# Mutating a minibinder against an SCP2 domain-containing protein

The target is a bacterial SCP2 domain-containing protein.

Target sequence: MKINLADGAKEIGLAIMLQDLIVQNIEQHPHKLNDFKKLDMVIGLEVSDAAIKLTLEFSNCTLTIQPGIAGQPALNITADAATVMNLSNQKIKWGLPYYFDESGREIIKAMRSGRLRVTGMIRHFASLIRFSRVMSVH

Starting binder, the first template: DARRQRRRIIARFIRIFRRQKRRYMRNIIEHFRSHGGPGPDDIRRLIRIYKRFMKSFMRFMKEVYDALA

Folding the sequences together gives this model.
């Protein structure tokens, strides 16, 4: 597993935090390395209240984080900052995100209110689930 | 007003951080129970990883706070 911060990303707190979060999650849950390895796609991430845009490129057991939205991401996630962080608290049950605890209900509220939008979710559902597991501290 | 909005954002971040910390500490305890207790290098590594994440989380929170100023 290798995580690269491209030029300009090293100055973006969100990019550094995502790197540290994913390292922490895989150190605590080594089986998540399989999810990381199976991610082979480009994910766009927009944080609406901080005007931050990142491109997360997963390929060949490597994540590269770039400033801005580059290329044509297969998944695009738009959310406020707190909702992005709350994805890390999402429980995983039977390999799937769990929505019936406090953190899960907050995610459902965010989707209903439009504070969380995910495009490409249906076409790339398996990859979204893998990404969710990698982001989660559970 | 802007002061109330910032206070709400900080409160949300702190709540989310506390949940993460609680889960992370639980994970450490479960790991050591499964492996017969910690070695010194294991403890130092896990603390270092968590401190790095905590620092970058606070940096991100500051970015959001500054963007709303």
């Amino acid at each position: 597993m290798k995580i690269n911060l491209a030029d300009g990303a090293k100055e973006i707190g969100l990019a550094i935090m995502l790197q540290d979060l994913i390292v922490q999650n895989i150190e605590q849950h080594p089986h998540k390395l399989n999810d990381f390895k199976k991610l082979d796609m480009v994910i766009g991430l927009e944080v609406s209240d901080a005007a931050i845009k990142l491109t997360l490129e997963f390929s060949n057991c490597t994540l590269t984080i770039q400033p801005g939205i580059a290329g044509q991401p297969a998944l695009n996630i738009t959310a406020d900052a707190a909702t992005v962080m709350n994805l890390s608290n999402q429980k995983i049950k039977w390999g799937l995100p769990y929505y019936f605890d406090e953190s899960g209900r907050e995610i459902i509220k965010a989707m209903r209110s439009g504070r969380l939008r995910v495009t490409g979710m249906i076409r790339h559902f398996a990859s979204l689930i893998r990404f969710s597991r990698v982001m989660s501290v559970h | 007003d802007a002061r109330r909005q910032r206070r709400r954002i900080i409160a949300r971040f702190i709540r989310i951080f506390r949940r993460q910390k609680r889960r992370y500490m639980r994970n450490i305890i479960e790991h050591f129970r499964s492996h017969g207790g910690p070695g010194p290098d294991d403890i130092r590594r896990l603390i270092r990883i968590y401190k790095r994440f905590m620092k970058s989380f606070m940096r991100f929170m500051k970015e959001v706070y500054d963007a709303l100023a």

All structures and effects on binding described here come from computational prediction, not from laboratory measurement.

## Round 1: Q20→L and E63→A

Problem: True or false: relative to the template, Q20→L with E63→A is predicted to favor binding.

Solution: False; predicted binding suffers badly. In the template, binder Q20 on helix 1 hydrogen-bonds to target S88, and binder E63 on helix 2 to the backbone of target G13 and L14. Neither new side chain can make such bonds, which may be why the variant has no reliable placement.

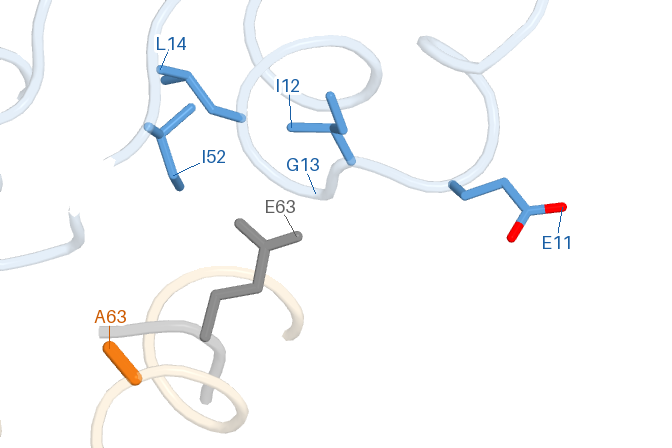
E63→A overlaid on the template's pose, with the old side chain gray, the new one orange, and target residues including I12, G13 and L14 blue. Only one of the repeated predictions is pictured each time, with dashes for its possible hydrogen bonds; the text counts only contacts that most of the models share.

## Round 2: I16→H and A67→W

Problem: What would you expect I16→H and A67→W to do to binding strength?

Solution: Probably weaken it greatly. Binder I16 rests against target A82, M85 and N86, and binder A67 against target A50. The variant cannot be positioned with confidence; polar histidine or bulky tryptophan could be responsible.

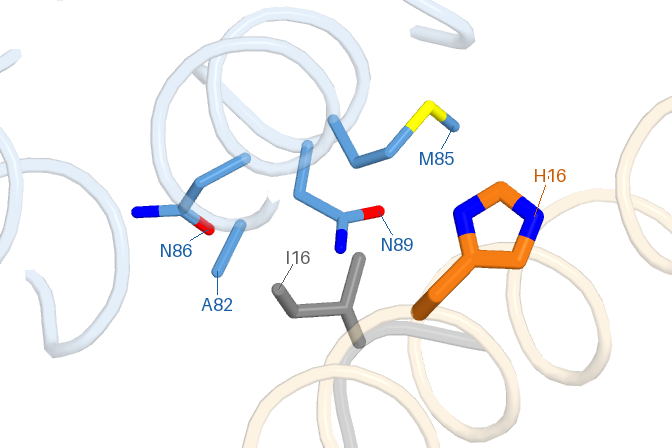
I16→H overlaid on the template's pose, beside target A82, M85 and N86.

## Round 3: Y24→D and S56→Y

Problem: Suppose Y24→D and S56→Y are present. Is this a poorer binder in the model?

Solution: Yes, it is predicted to be much poorer. Binder Y24 lies against target Q24 and Q28, while binder S56 meets target I16 and M17 and hydrogen-bonds to target D20. No convincing complex emerges, perhaps because aspartate gives up packing surface or tyrosine crowds a tight spot.

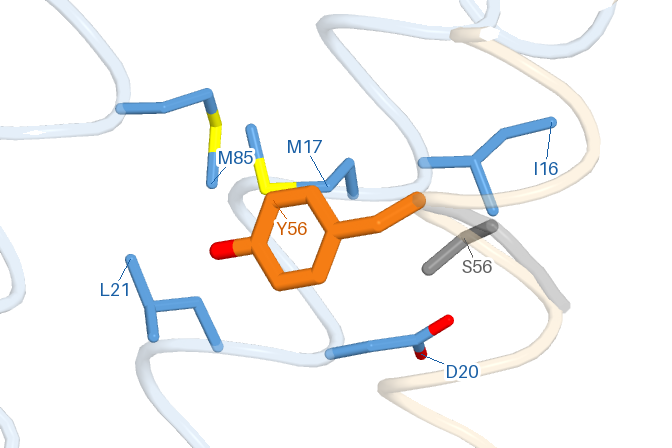
S56→Y overlaid on the template's pose, near target I16, M17 and D20.

## Round 4: F57→M and R59→E

Problem: Up, down or flat: predicted binding after F57→M and R59→E?

Solution: Sharply down. Binder M57 keeps the contact with target M85 and adds target M17. Binder E59, however, holds no lasting contact, whereas arginine reaches target G13, I16 and the E11 backbone. A negative charge near target E11 may be unwelcome, though the two mutations are not tested separately.

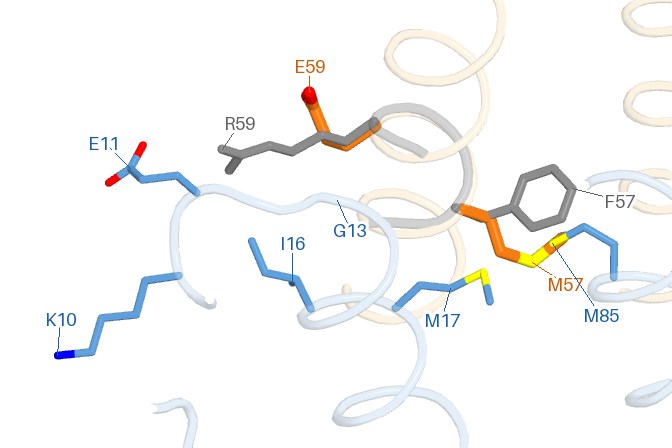
F57→M and R59→E with target E11, G13, M17 and M85.

## Round 5: Q20→A and Y24→L

Problem: Do Q20→A and Y24→L weaken the modelled interaction?

Solution: No, it is predicted to tighten. Binder A20 loses the hydrogen bond to target S88 but keeps a backbone bond with target N89. Binder L24 stays against target Q24 and leaves target Q28. Meanwhile, binder F13 and F17 gain contact with target M85, and F17 also with target M17. Smaller side chains may let helix 1 settle onto these methionines, though neither mutation can be credited alone. Both enter the template.

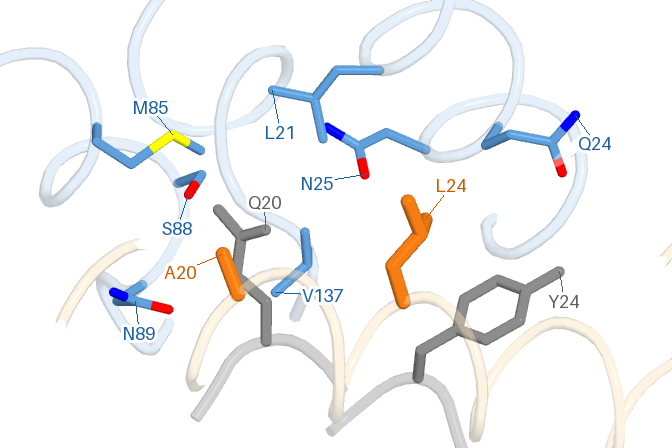
Q20→A and Y24→L among target Q24, M85, S88 and N89.

## Round 6: N27→K

Problem: Does N27→K make the design less effective at binding?

Solution: Yes, far less, according to the prediction. Binder N27 leans on target Q28 and hydrogen-bonds to the backbone of target V137. The longer, charged lysine probably cannot reproduce that amide's fit, and the binder's position becomes uncertain.

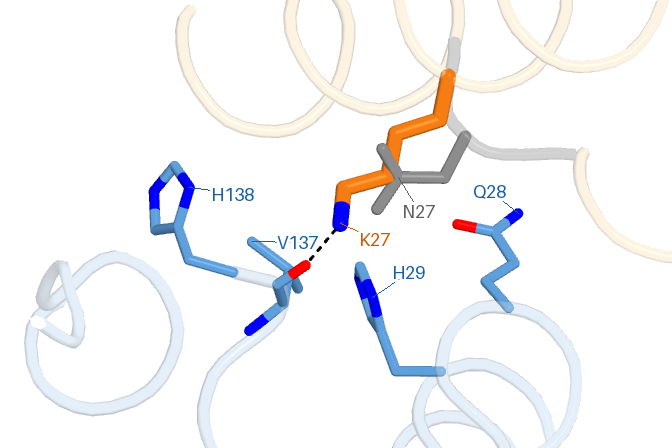
N27→K beside target Q28, H29, V137 and H138.

## Round 7: I28→T and V64→R

Problem: True or false: I28→T with V64→R is expected to favor binding.

Solution: False; the prediction strongly disfavors it. Binder I28 contacts target Q24, and binder V64 only grazes target D49, A50 and A81. The variant yields no trustworthy pose. Threonine may sacrifice packing, or arginine may be too large for its surroundings.

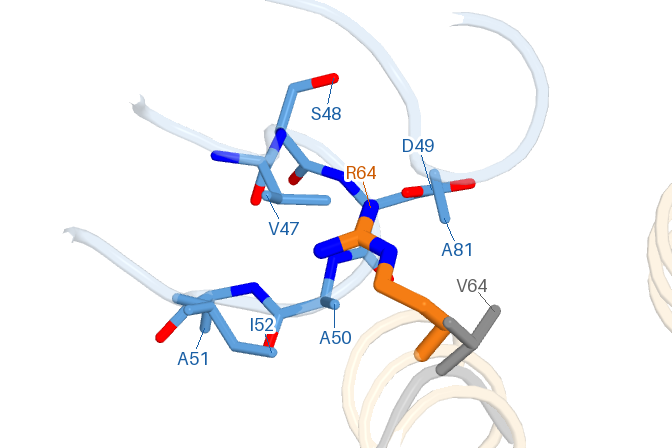
V64→R overlaid on the template's pose, near target D49, A50 and A81.

## Round 8: R19→T and R23→Q

Problem: What, if anything, should we expect R19→T and R23→Q to do to binding?

Solution: Probably weaken it. Binder T19 still touches target N89 but loses arginine's salt bridge to target E102 and hydrogen bond to target S103. Binder Q23 preserves the contacts with target V137 and H138. Position 19 looks the likelier cause, although binder F17 also slips off the target's methionines.

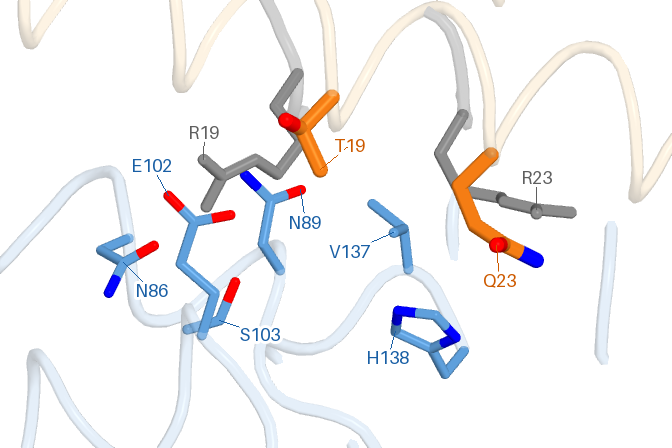
R19→T and R23→Q with target N89, E102, S103, V137 and H138.

## Round 9: R59→L

Problem: Suppose the template carries R59→L. Does it become a poorer binder?

Solution: No, the model predicts a better one. Binder L59 keeps the contact with target G13 and gives up the hydrogen bond to the target E11 backbone. No new contact explains the gain, though a compact nonpolar side chain may suit the surface beside that glycine. R59→L joins the template.

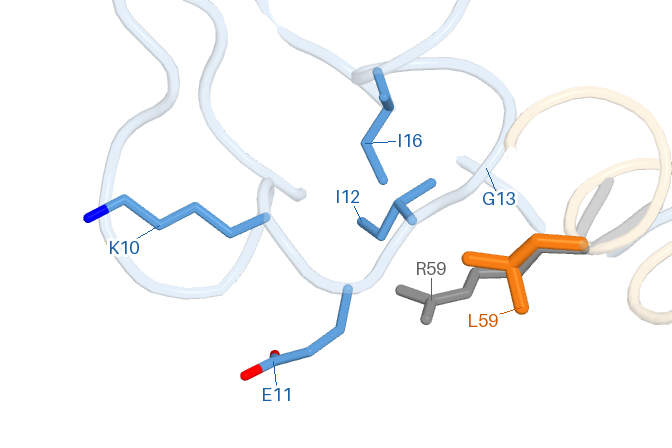
R59→L near target E11, G13 and I16.

## Round 10: I16→L and S56→G

Problem: Does predicted binding go up, go down or stay flat after I16→L and S56→G?

Solution: It stays about flat. Binder L16 matches isoleucine's contacts with target A82, M85, N86 and N89. Binder G56 only skims target I16 and M17, where serine packs, while binder F60 picks up target M85. The pair seems tolerated but is not carried forward.

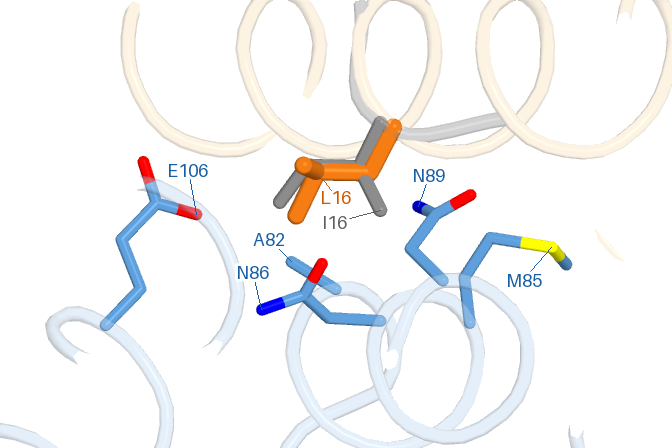
Binder I16→L with target A82, M85, N86 and N89.

## Round 11: I28→L and F53→R

Problem: Do I28→L and F53→R weaken the interaction?

Solution: Yes, the computed interaction weakens greatly. Binder F53 covers target M17 and L21, whereas arginine turns to hydrogen-bond with target Q24 and the backbone of target D20. Binder L28 also eases away from target Q28. The polar bonds seem a poor trade for the lost packing.

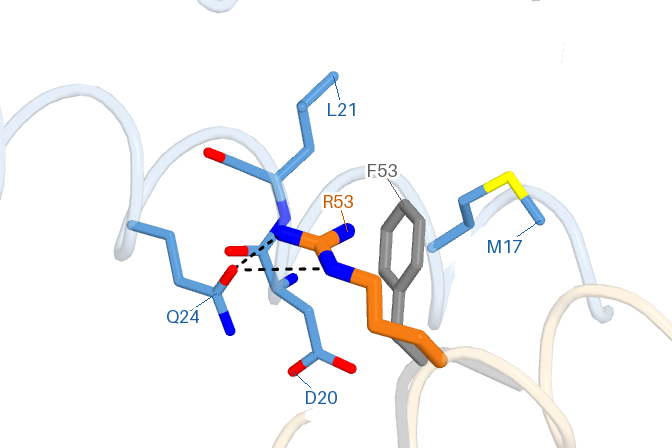
F53→R with target M17, D20, L21 and Q24.

## Round 12: R12→T

Problem: Does R12→T render the binder less effective?

Solution: Yes, it is predicted to bind far less well. Binder R12 forms a salt bridge with target D80 and rests on target A82, despite the like charge of target R115 nearby. Short, neutral threonine cannot form that bridge, which may explain why no dependable pose remains.

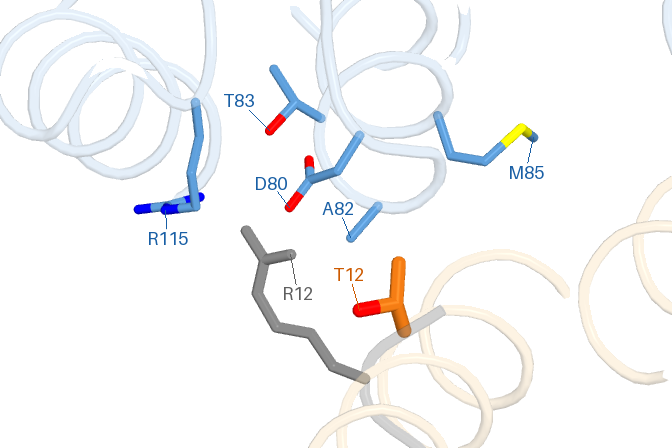
R12→T near target D80, A82 and R115.

## Round 13: L59→A and E63→N

Problem: True or false: L59→A with E63→N favors binding in the model.

Solution: False; predicted binding falls steeply. Binder L59 sits on target G13, while binder E63 lies along target I12 and I52 and hydrogen-bonds to the target G13 backbone. The shorter replacements may not reach, but the variant's placement is too uncertain to tell.

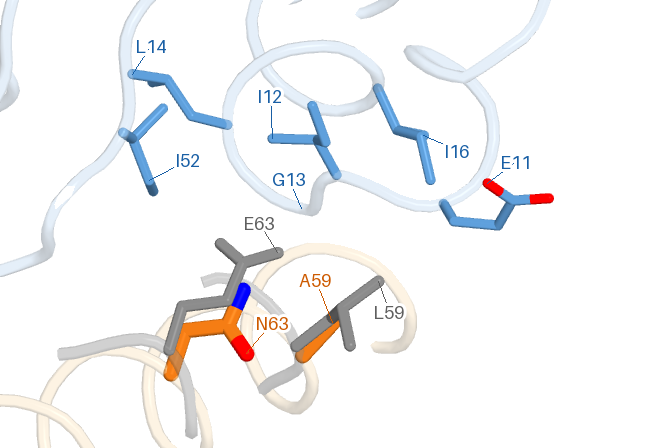
L59→A and E63→N overlaid on the template's pose, with target I12, G13 and I52.

## Round 14: I16→L and F53→R

Problem: What effect on binding would you expect from I16→L with F53→R?

Solution: Probably a large loss. The model finds no clear arrangement for this variant. Because binder L16 keeps its contacts around target M85 in round 10, suspicion falls on removing the binder's F53 ring from target M17 and L21.

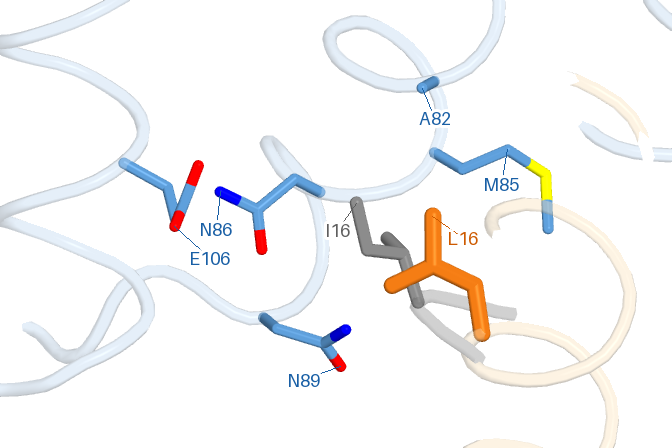
Binder I16→L beside target A82, M85 and N86.

## Round 15: F13→L and F53→R

Problem: Suppose F13→L and F53→R are introduced. Is the result a poorer binder?

Solution: Yes, it is predicted to be poorer. Binder L13 retains the contacts with target A81, A82 and M85, but binder R53 leaves target M17 and merely brushes target D20, L21 and Q24. The salt bridge from binder R12 to target D80 also disappears. The contacts do not clearly explain why this drop is milder than in rounds 11 and 14.

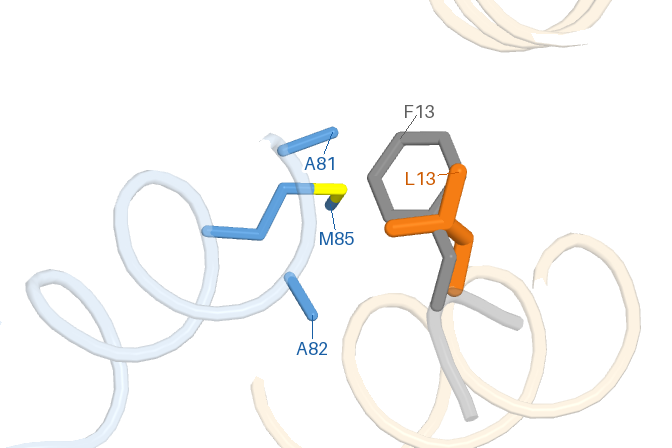
F13→L with target A81, A82 and M85.

## Round 16: F53→R and S56→G

Problem: Up, down or flat: where does predicted binding go with F53→R and S56→G?

Solution: Far down. Binder F53 and S56 both touch target M17 in the template, and the variant has no well-defined bound position. Since glycine is tolerated in round 10, arginine is again the likelier cause.

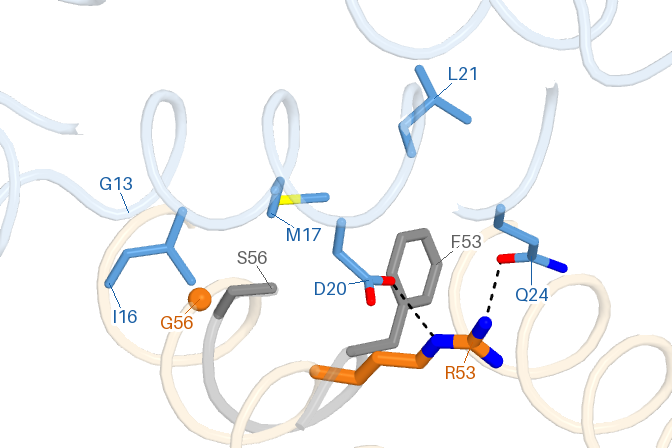
F53→R and S56→G with target I16, M17, D20 and L21.

## The resulting design

The best design carries Q20→A, Y24→L and R59→L, and is predicted to bind far better than the starting one.

Final sequence: DARRQRRRIIARFIRIFRRAKRRLMRNIIEHFRSHGGPGPDDIRRLIRIYKRFMKSFMLFMKEVYDALA

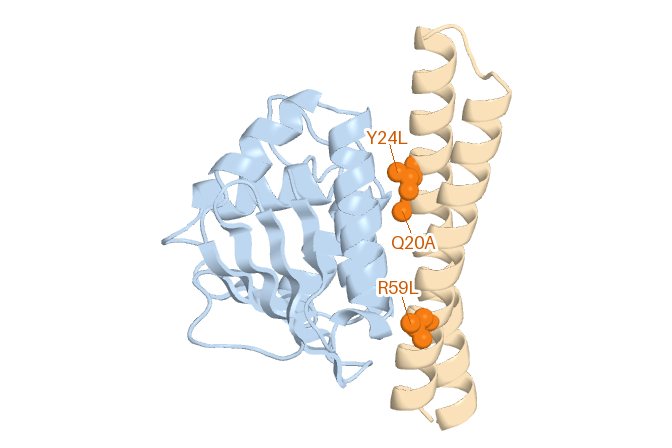
The final complex, with the target pale blue, the binder pale orange and the side chains that differ from the start as orange spheres.

## What this target wants from a binder

The predictions favor a nonpolar core over target M17, L21, A81, A82 and M85, supplied by binder F13, I16, F17, F53, F57 and F60. Leucine appears acceptable at binder position 16, and position 56 seems to suit a small residue. Alanine at binder position 20 and leucine at 24 help as a pair, while leucine at 59 helps alone, so some hydrogen bonds are expendable.

Around that core, the predictions favor keeping specific polar partners: binder R12 with target D80, and binder N27 with the target V137 backbone. Binder R19 near target E102 and binder E63 at the target G13 backbone also look valuable, although that evidence comes only from paired mutations.

The models argue against threonine at binder position 12, lysine at 27 and arginine at 53, which fares worse in every pairing tried. More tentatively, they discourage a negative charge at binder position 24 or 59, histidine at 16, and bulky side chains at 56, 64 and 67.